Target, the 6-carboxytetrahydropterin synthase QueD from Chromatiaceae: MTDKLFYFANATFHAARQLPNLPDGHPARRRHGHSFTARLRAQLPADWAQFAGAATGQLSAALTEQVAALNYCDLNEIMPLPNDAALAMWLRERLALPGLVQLGVDSTADQGAVVSERGEIELWRRWRFEAAHRCQTFRLGINADECTVMVLK

Starting binder, a 65-residue minibinder: QRTYEFVLTRSTSSDGKTFFKARMRVFNDDGEEEEERLYFFPFSDGESLDDVFSEFIALFFLFNQ

Predicted structure:
Amino acid sequence: MTDKLFYFANATFHAARQLPNLPDGHPARRRHGHSFTARLRAQLPADWAQFAGAATGQLSAALTEQVAALNYCDLNEIMPLPNDAALAMWLRERLALPGLVQLGVDSTADQGAVVSERGEIELWRRWRFEAAHRCQTFRLGINADECTVMVLK
Amino acid sequence: QRTYEFVLTRSTSSDGKTFFKARMRVFNDDGEEEEERLYFFPFSDGESLDDVFSEFIALFFLFNQ
Repeated sequence: MTDKLFYFANATFHAARQLPNLPDGHPARRRHGHSFTARLRAQLPADWAQFAGAATGQLSAALTEQVAALNYCDLNEIMPLPNDAALAMWLRERLALPGLVQLGVDSTADQGAVVSERGEIELWRRWRFEAAHRCQTFRLGINADECTVMVLK
Repeated sequence: QRTYEFVLTRSTSSDGKTFFKARMRVFNDDGEEEEERLYFFPFSDGESLDDVFSEFIALFFLFNQ
């Protein structure tokens, strides 16, 4: 049986960007800032760390070093279209970590991107909403636009 | 009253194929998770997560009434 132990690290950076390729009216076309979180998962070689138990600290330090280049920057001066996927790919290339499984960048708590070691990209987004007492009326097959009442109110 | 959380994910493989996954979690008034469901569906390139979410939510509530 092969044991697979994964190590995790994250680091935060603050930066501004514009994404002018987005549709007209999209707010992210204008300059805006985020507190980004970079995250990684890695399965490290046995001799990667200086000693047993050091891997997590060394991994965190390596990630922190790479995100420091982005911190308090205008990201458009560093790369042309700095969306979350581009940032994740940029960090993956700079980190060059053997055993990297995934590297992600979250621009907010509710959206981000993840890139695999092979360059496969995953975009994600989260929504939350509350269902009110009136949601029970939808069970009768009488579907008013009150789906908007349950979901959007 | 229930709180619904949807996490919608768009994945693109190295061969250029895309698919979408939606994870729904439902929480009761005490904040405890009551239900979790995963939905998988293929989708064409070029659609935004916002557009896919709007279509999914409309169908989800219509279908699950």

The site was a target strand running from about E120 to A131. The binder's first strand paired with it through backbone hydrogen bonds, while its helix lay against target L123, W124, W127 and F129. All structures and effects on binding were computed, and none was measured. Each mutant was compared with the template, the best binder up to that point. Residues numbered above 65 belong to the target.

## Mutant 1

For S11→K/D50→M, predicted binding strength shrank sharply. Strand residue S11 had only grazed target I121 and E122, whereas helix residue D50 had formed a salt bridge with R125. Methionine cannot supply that charge, a possible cause, but the mutant could not be placed reliably.

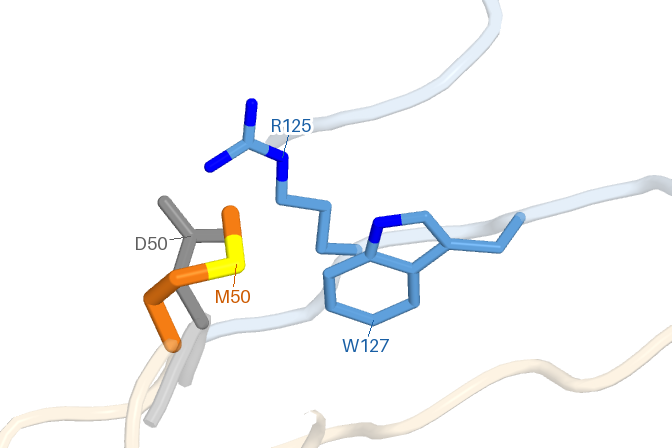
D50→M overlaid on the template's pose near target R125 and W127, with the old side chain gray, the new one orange and target residues blue. Throughout, dashed lines are the polar contacts of just the one model drawn; the text goes by what most predictions agree on, which may be fewer bonds.

## Mutant 2

The computed verdict on E5→M/S13→F was strongly unfavorable. In the first strand, E5 had rested against target R126 and paired its charge with R128, while S13 had skimmed E120. No dependable pose emerged, but removing an acid beside two arginines was a plausible cost.

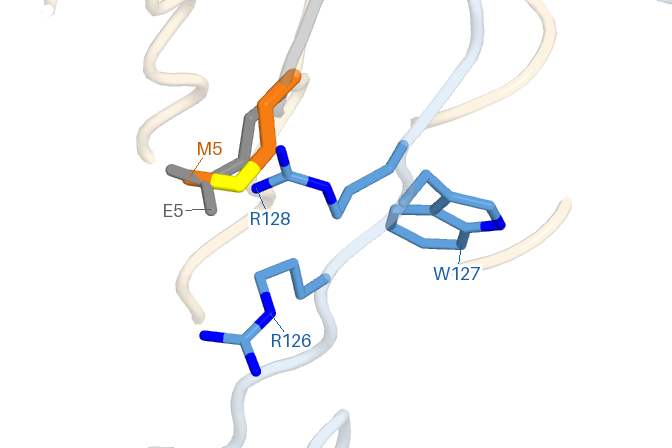
E5→M overlaid on the template's pose near target R126, W127 and R128.

## Mutant 3

F6→G/D50→F was predicted to leave the binder far less able to bind. F6 had hydrogen-bonded through its backbone to target W127 and packed against F129. Glycine removes that side chain and tends to loosen strands, and D50's charge was also gone. Either could explain the lack of a settled pose.

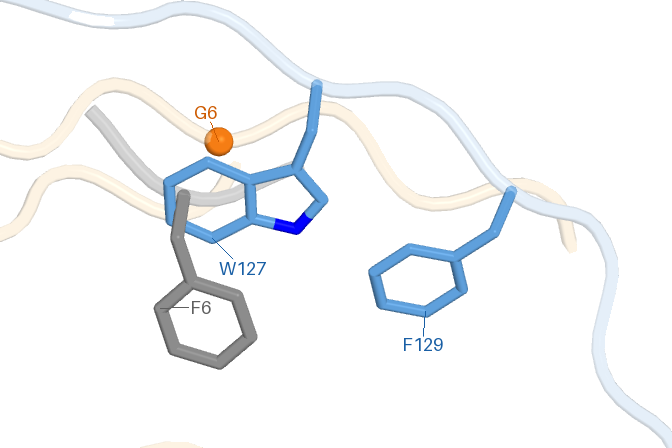
F6→G beside target W127 and F129.

## Mutant 4

The modelled outcome of E5→P/S13→A/D50→S was a large loss, again without a reliable pose. The acids facing target R128 and R125 were both removed, along with the serine near E120. Proline, which lacks a backbone NH, may also have distorted the pairing strand.

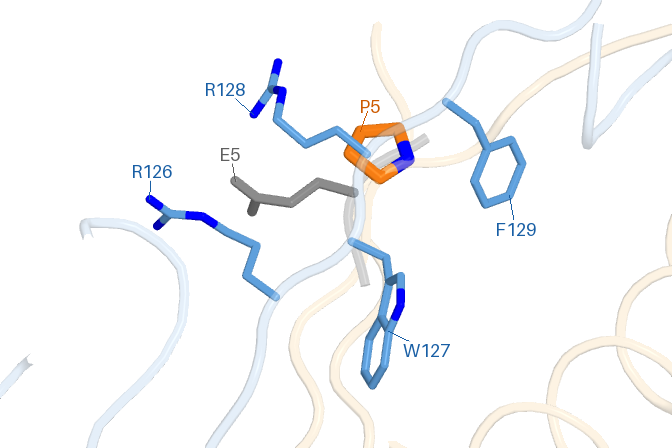
E5→P overlaid on the template's pose near target R126, W127, R128 and F129.

## Mutant 5

With Q1→L/F61→Y, predicted binding deteriorated. The N-terminal leucine packed against target A131 and A132, where glutamine had made little contact. However, the pose shifted, and both Y61 and its helix neighbor I57 lost contact with F129. The added hydroxyl may have suited this nonpolar patch poorly.

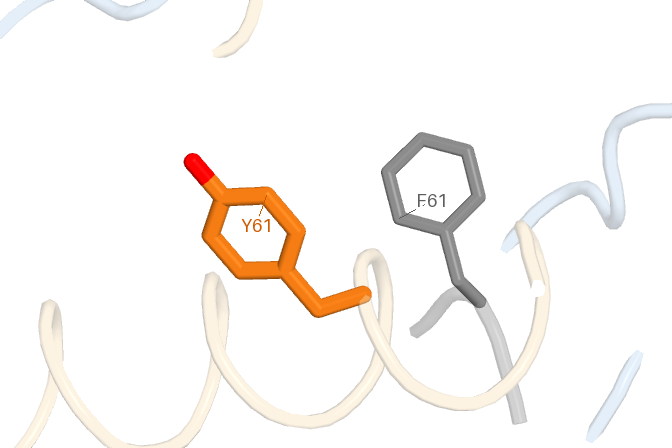
F61→Y with the old binder overlaid on the new pose and no target residue close enough to draw.

## Mutant 6

For S13→R/S14→P/Q65→P, expected binding strength grew. R13, like the serine, only brushed target E120. In the following loop, P14 traded a hydrogen bond with E120 for packing against G119, and the previously free C-terminus reached T137 through P65. The pose shifted, bringing F61 against A131. The prolines' new packing may have helped, though neither was tested alone. This mutant became the template.

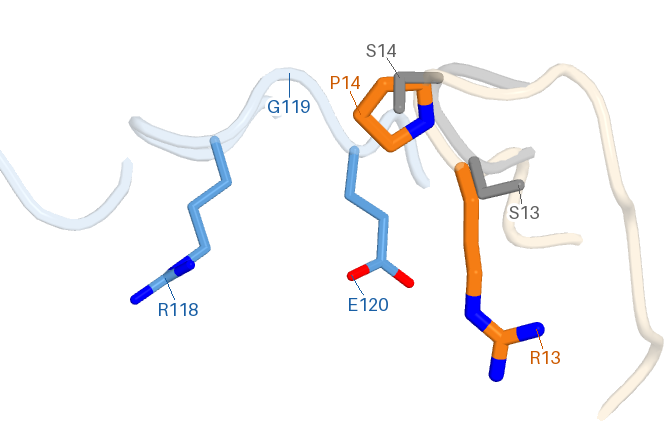
S14→P and S13→R near target R118, G119 and E120, with the old binder overlaid on the new pose.

## Mutant 7

For F6→Y/Y39→W, the predicted verdict was strongly unfavorable. Position 39, in the third strand, gained contact with target C147 and V149, but the binder adopted a different pose. Y6 bonded to the backbone of R125 instead of W127 and packed against W127 instead of F129. This slip in strand register probably outweighed the new contacts.

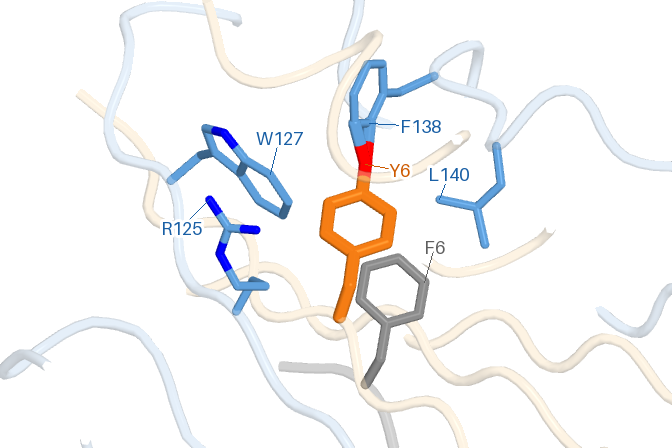
F6→Y near target R125, W127, F138 and L140, with the old binder overlaid on the new pose.

## Mutant 8

T12→A/F53→K was expected to make the binder much less able to bind, and no pose was trustworthy. T12 had paired with target I121 through its backbone, which alanine could still do. The likelier problem was a charged lysine where helix residue F53 had covered W127 and F129.

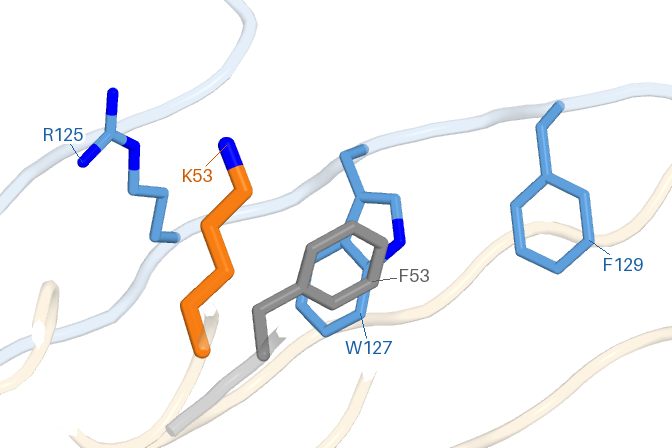
F53→K beside target R125, W127 and F129.

## Mutant 9

The computed result of E5→W/F41→L was a large loss of engagement. F41, in the third strand, had only grazed target C147 and T148. Tryptophan could not reproduce E5's salt bridge with R128, and as with the earlier uncharged replacements there, no convincing pose was found.

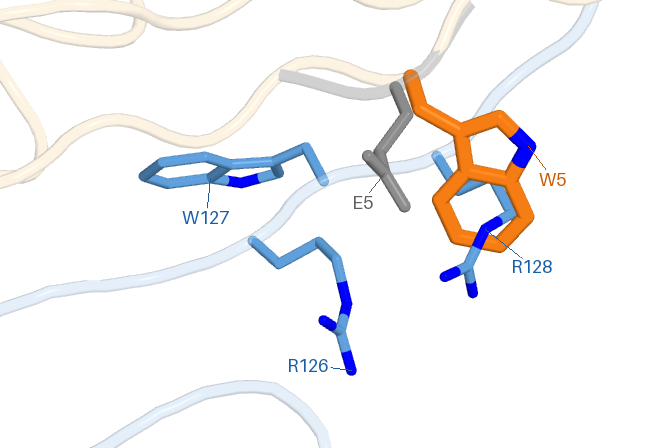
E5→W overlaid on the template's pose near target R126, W127 and R128.

## Mutant 10

With F6→V/S11→I, predicted binding improved. V6 kept both the backbone bond to target W127 and the packing against F129, so an aromatic ring was not required. I11 packed against E122, which serine had merely brushed. P14 gained contact with E120, while binder F63 left F138. Both new residues are β-branched and may have steadied the strand. This mutant became the template.

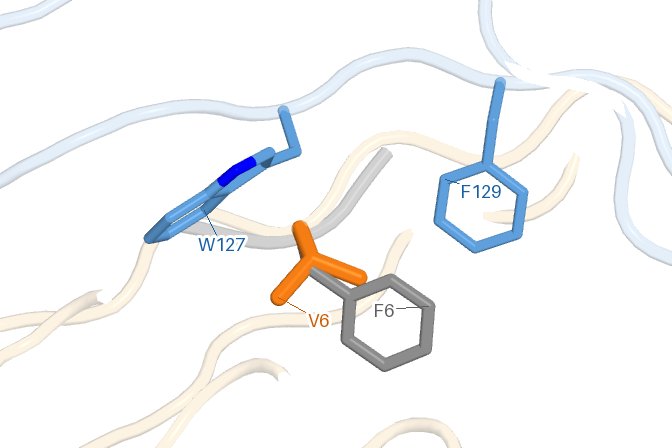
F6→V beside target W127 and F129, with the old binder overlaid on the new pose.

## Mutant 11

For Y4→K/E35→D, modelled binding strength fell steeply. Y4 had paired with target F129 and packed against F129, A131 and R134. K4 paired with W127 instead, suggesting another register slip, and contacts made by E5, V6 and P14 were lost. In the third strand, the shorter D35 gave up E35's salt bridge with R134.

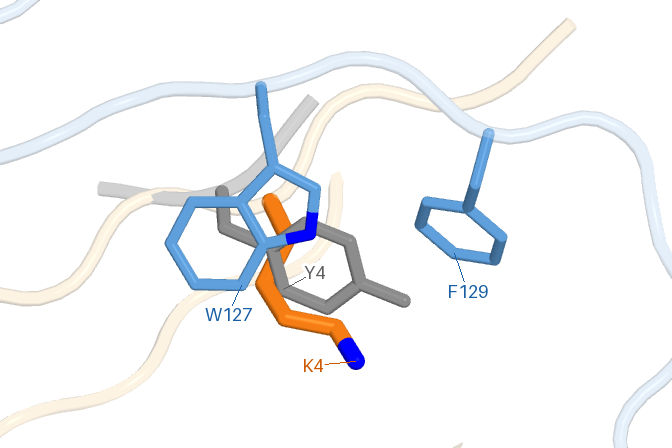
Y4→K near target W127 and F129, with the old binder overlaid on the new pose.

## Mutant 12

The predicted verdict on Q1→N/F56→M was neutral. Position 1 still only skimmed target E130 to A132, and helix position 56 had no lasting target contact with either side chain. New packing of binder L59 against L140 and F61 against C135 brought no evident benefit, and the template was kept.

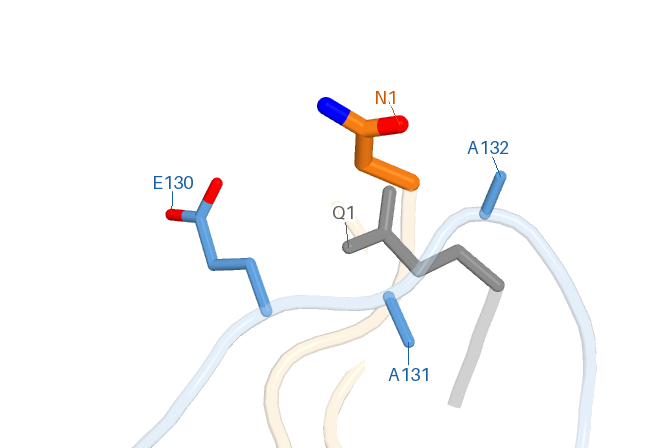
Q1→N near target E130, A131 and A132.

## Mutant 13

R2→E/T12→A/F53→G was predicted to leave the binder less able to bind. Strand positions 2 and 12 kept their backbone bonds to target A131 and I121. G53, however, lost F129 and scarcely reached W127, making the missing ring the likeliest cause. Binder Y4 and F61 also lost contact with R134 and A131, respectively, although L49 gained R125.

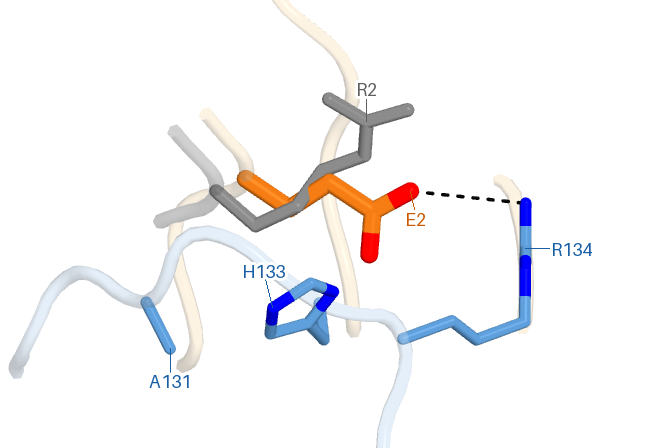
R2→E near target A131, H133 and R134, with the old binder overlaid on the new pose.

## Mutant 14

The modelled outcome of L8→Y/N64→H was a loss. Near the C-terminus, H64 lay against target C135 as asparagine had. In the first strand, Y8 kept its backbone bond to R125 but packed against that residue instead of W127. The pose shifted: binder I57 reached W127, but V6 left F129, L49 left L123 and Y4 left R134. Tyrosine may have been too bulky here.

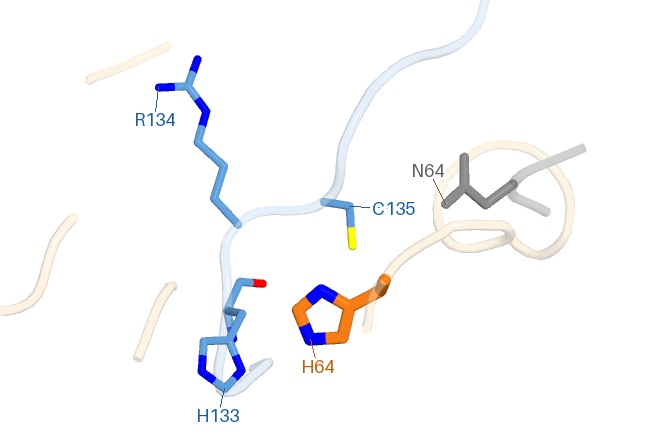
N64→H near target H133, R134 and C135, with the old binder overlaid on the new pose.

## Mutant 15

With F53→N/L59→A, expected binding deteriorated. Polar N53 abandoned target W127 and F129. In the shifted pose, L49 left L123 and W124, and D50 lost its salt bridge with R125. New contacts, including helix residue A59 against I142 and Y4 with C135, did not compensate, suggesting that F53 had anchored the helix.

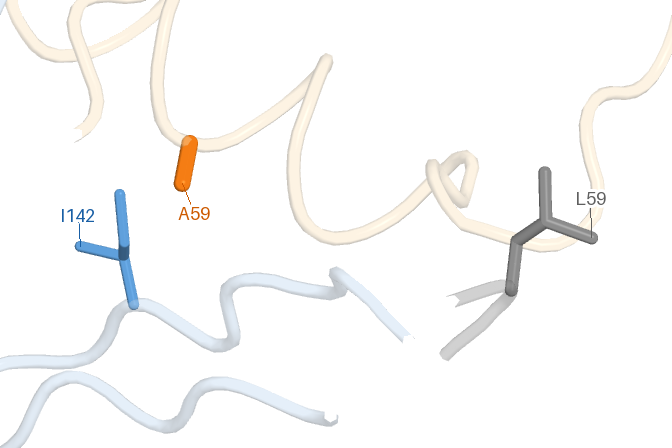
L59→A near target I142, with the old binder overlaid on the new pose.

## Mutant 16

For E5→D/L8→V, predicted binding strength grew. D5 kept the salt bridge with target R128 and added one with R126, while V8 preserved the backbone bond to R125 and the packing against W127. As the pose shifted, binder R10 packed against L123 and D50 against W127, though Y4 left R134. Better charge pairing, valine's preference for strands, or both may explain the gain. This mutant became the template.

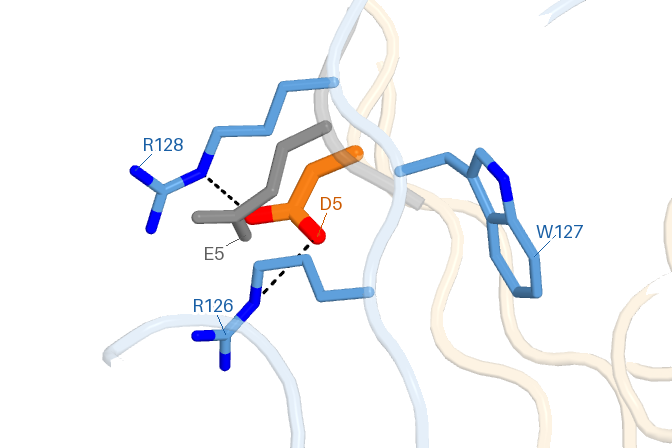
E5→D beside target R126, W127 and R128.

## Final design and what the target favors

The best design carried E5→D/F6→V/L8→V/S11→I/S13→R/S14→P/Q65→P. It was predicted to bind far better than the starting binder, with a confidently modelled interface.

Final sequence: QRTYDVVVTRITRPDGKTFFKARMRVFNDDGEEEEERLYFFPFSDGESLDDVFSEFIALFFLFNP

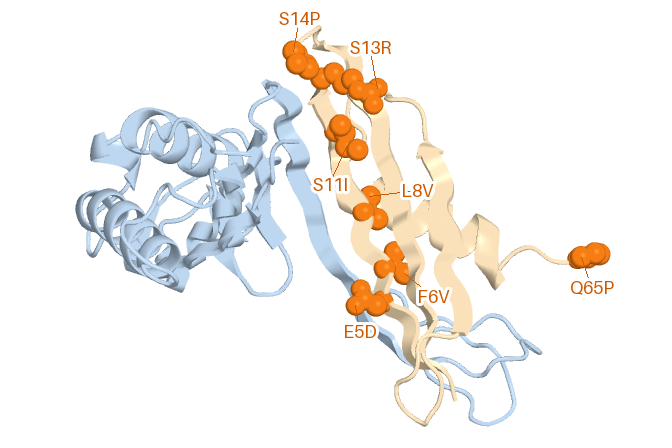
The final complex, with the target pale blue, the binder pale orange and the changed side chains as orange spheres.

The predictions favored a binder strand held in register, with positions 2, 4, 6, 8, 10 and 12 paired to target A131, F129, W127, R125, L123 and I121. Along it they favored tyrosine at 4, compact β-branched residues at 6, 8 and 11, and proline in the following loop at 14. Acids were preferred at 5, facing R126 and R128, and at 50, facing R125. The helix was best left hydrophobic, with L49 against L123 and W124, F53 against W127 and F129, and I57 and F61 against F129.

The predictions disfavored removing either acid, placing glycine or proline in the middle of the pairing strand, lysine at 4, tyrosine at 6, 8 or 61, and a tiny or polar residue at 53. Because changes were always made in combination, these preferences for single positions remain inferences.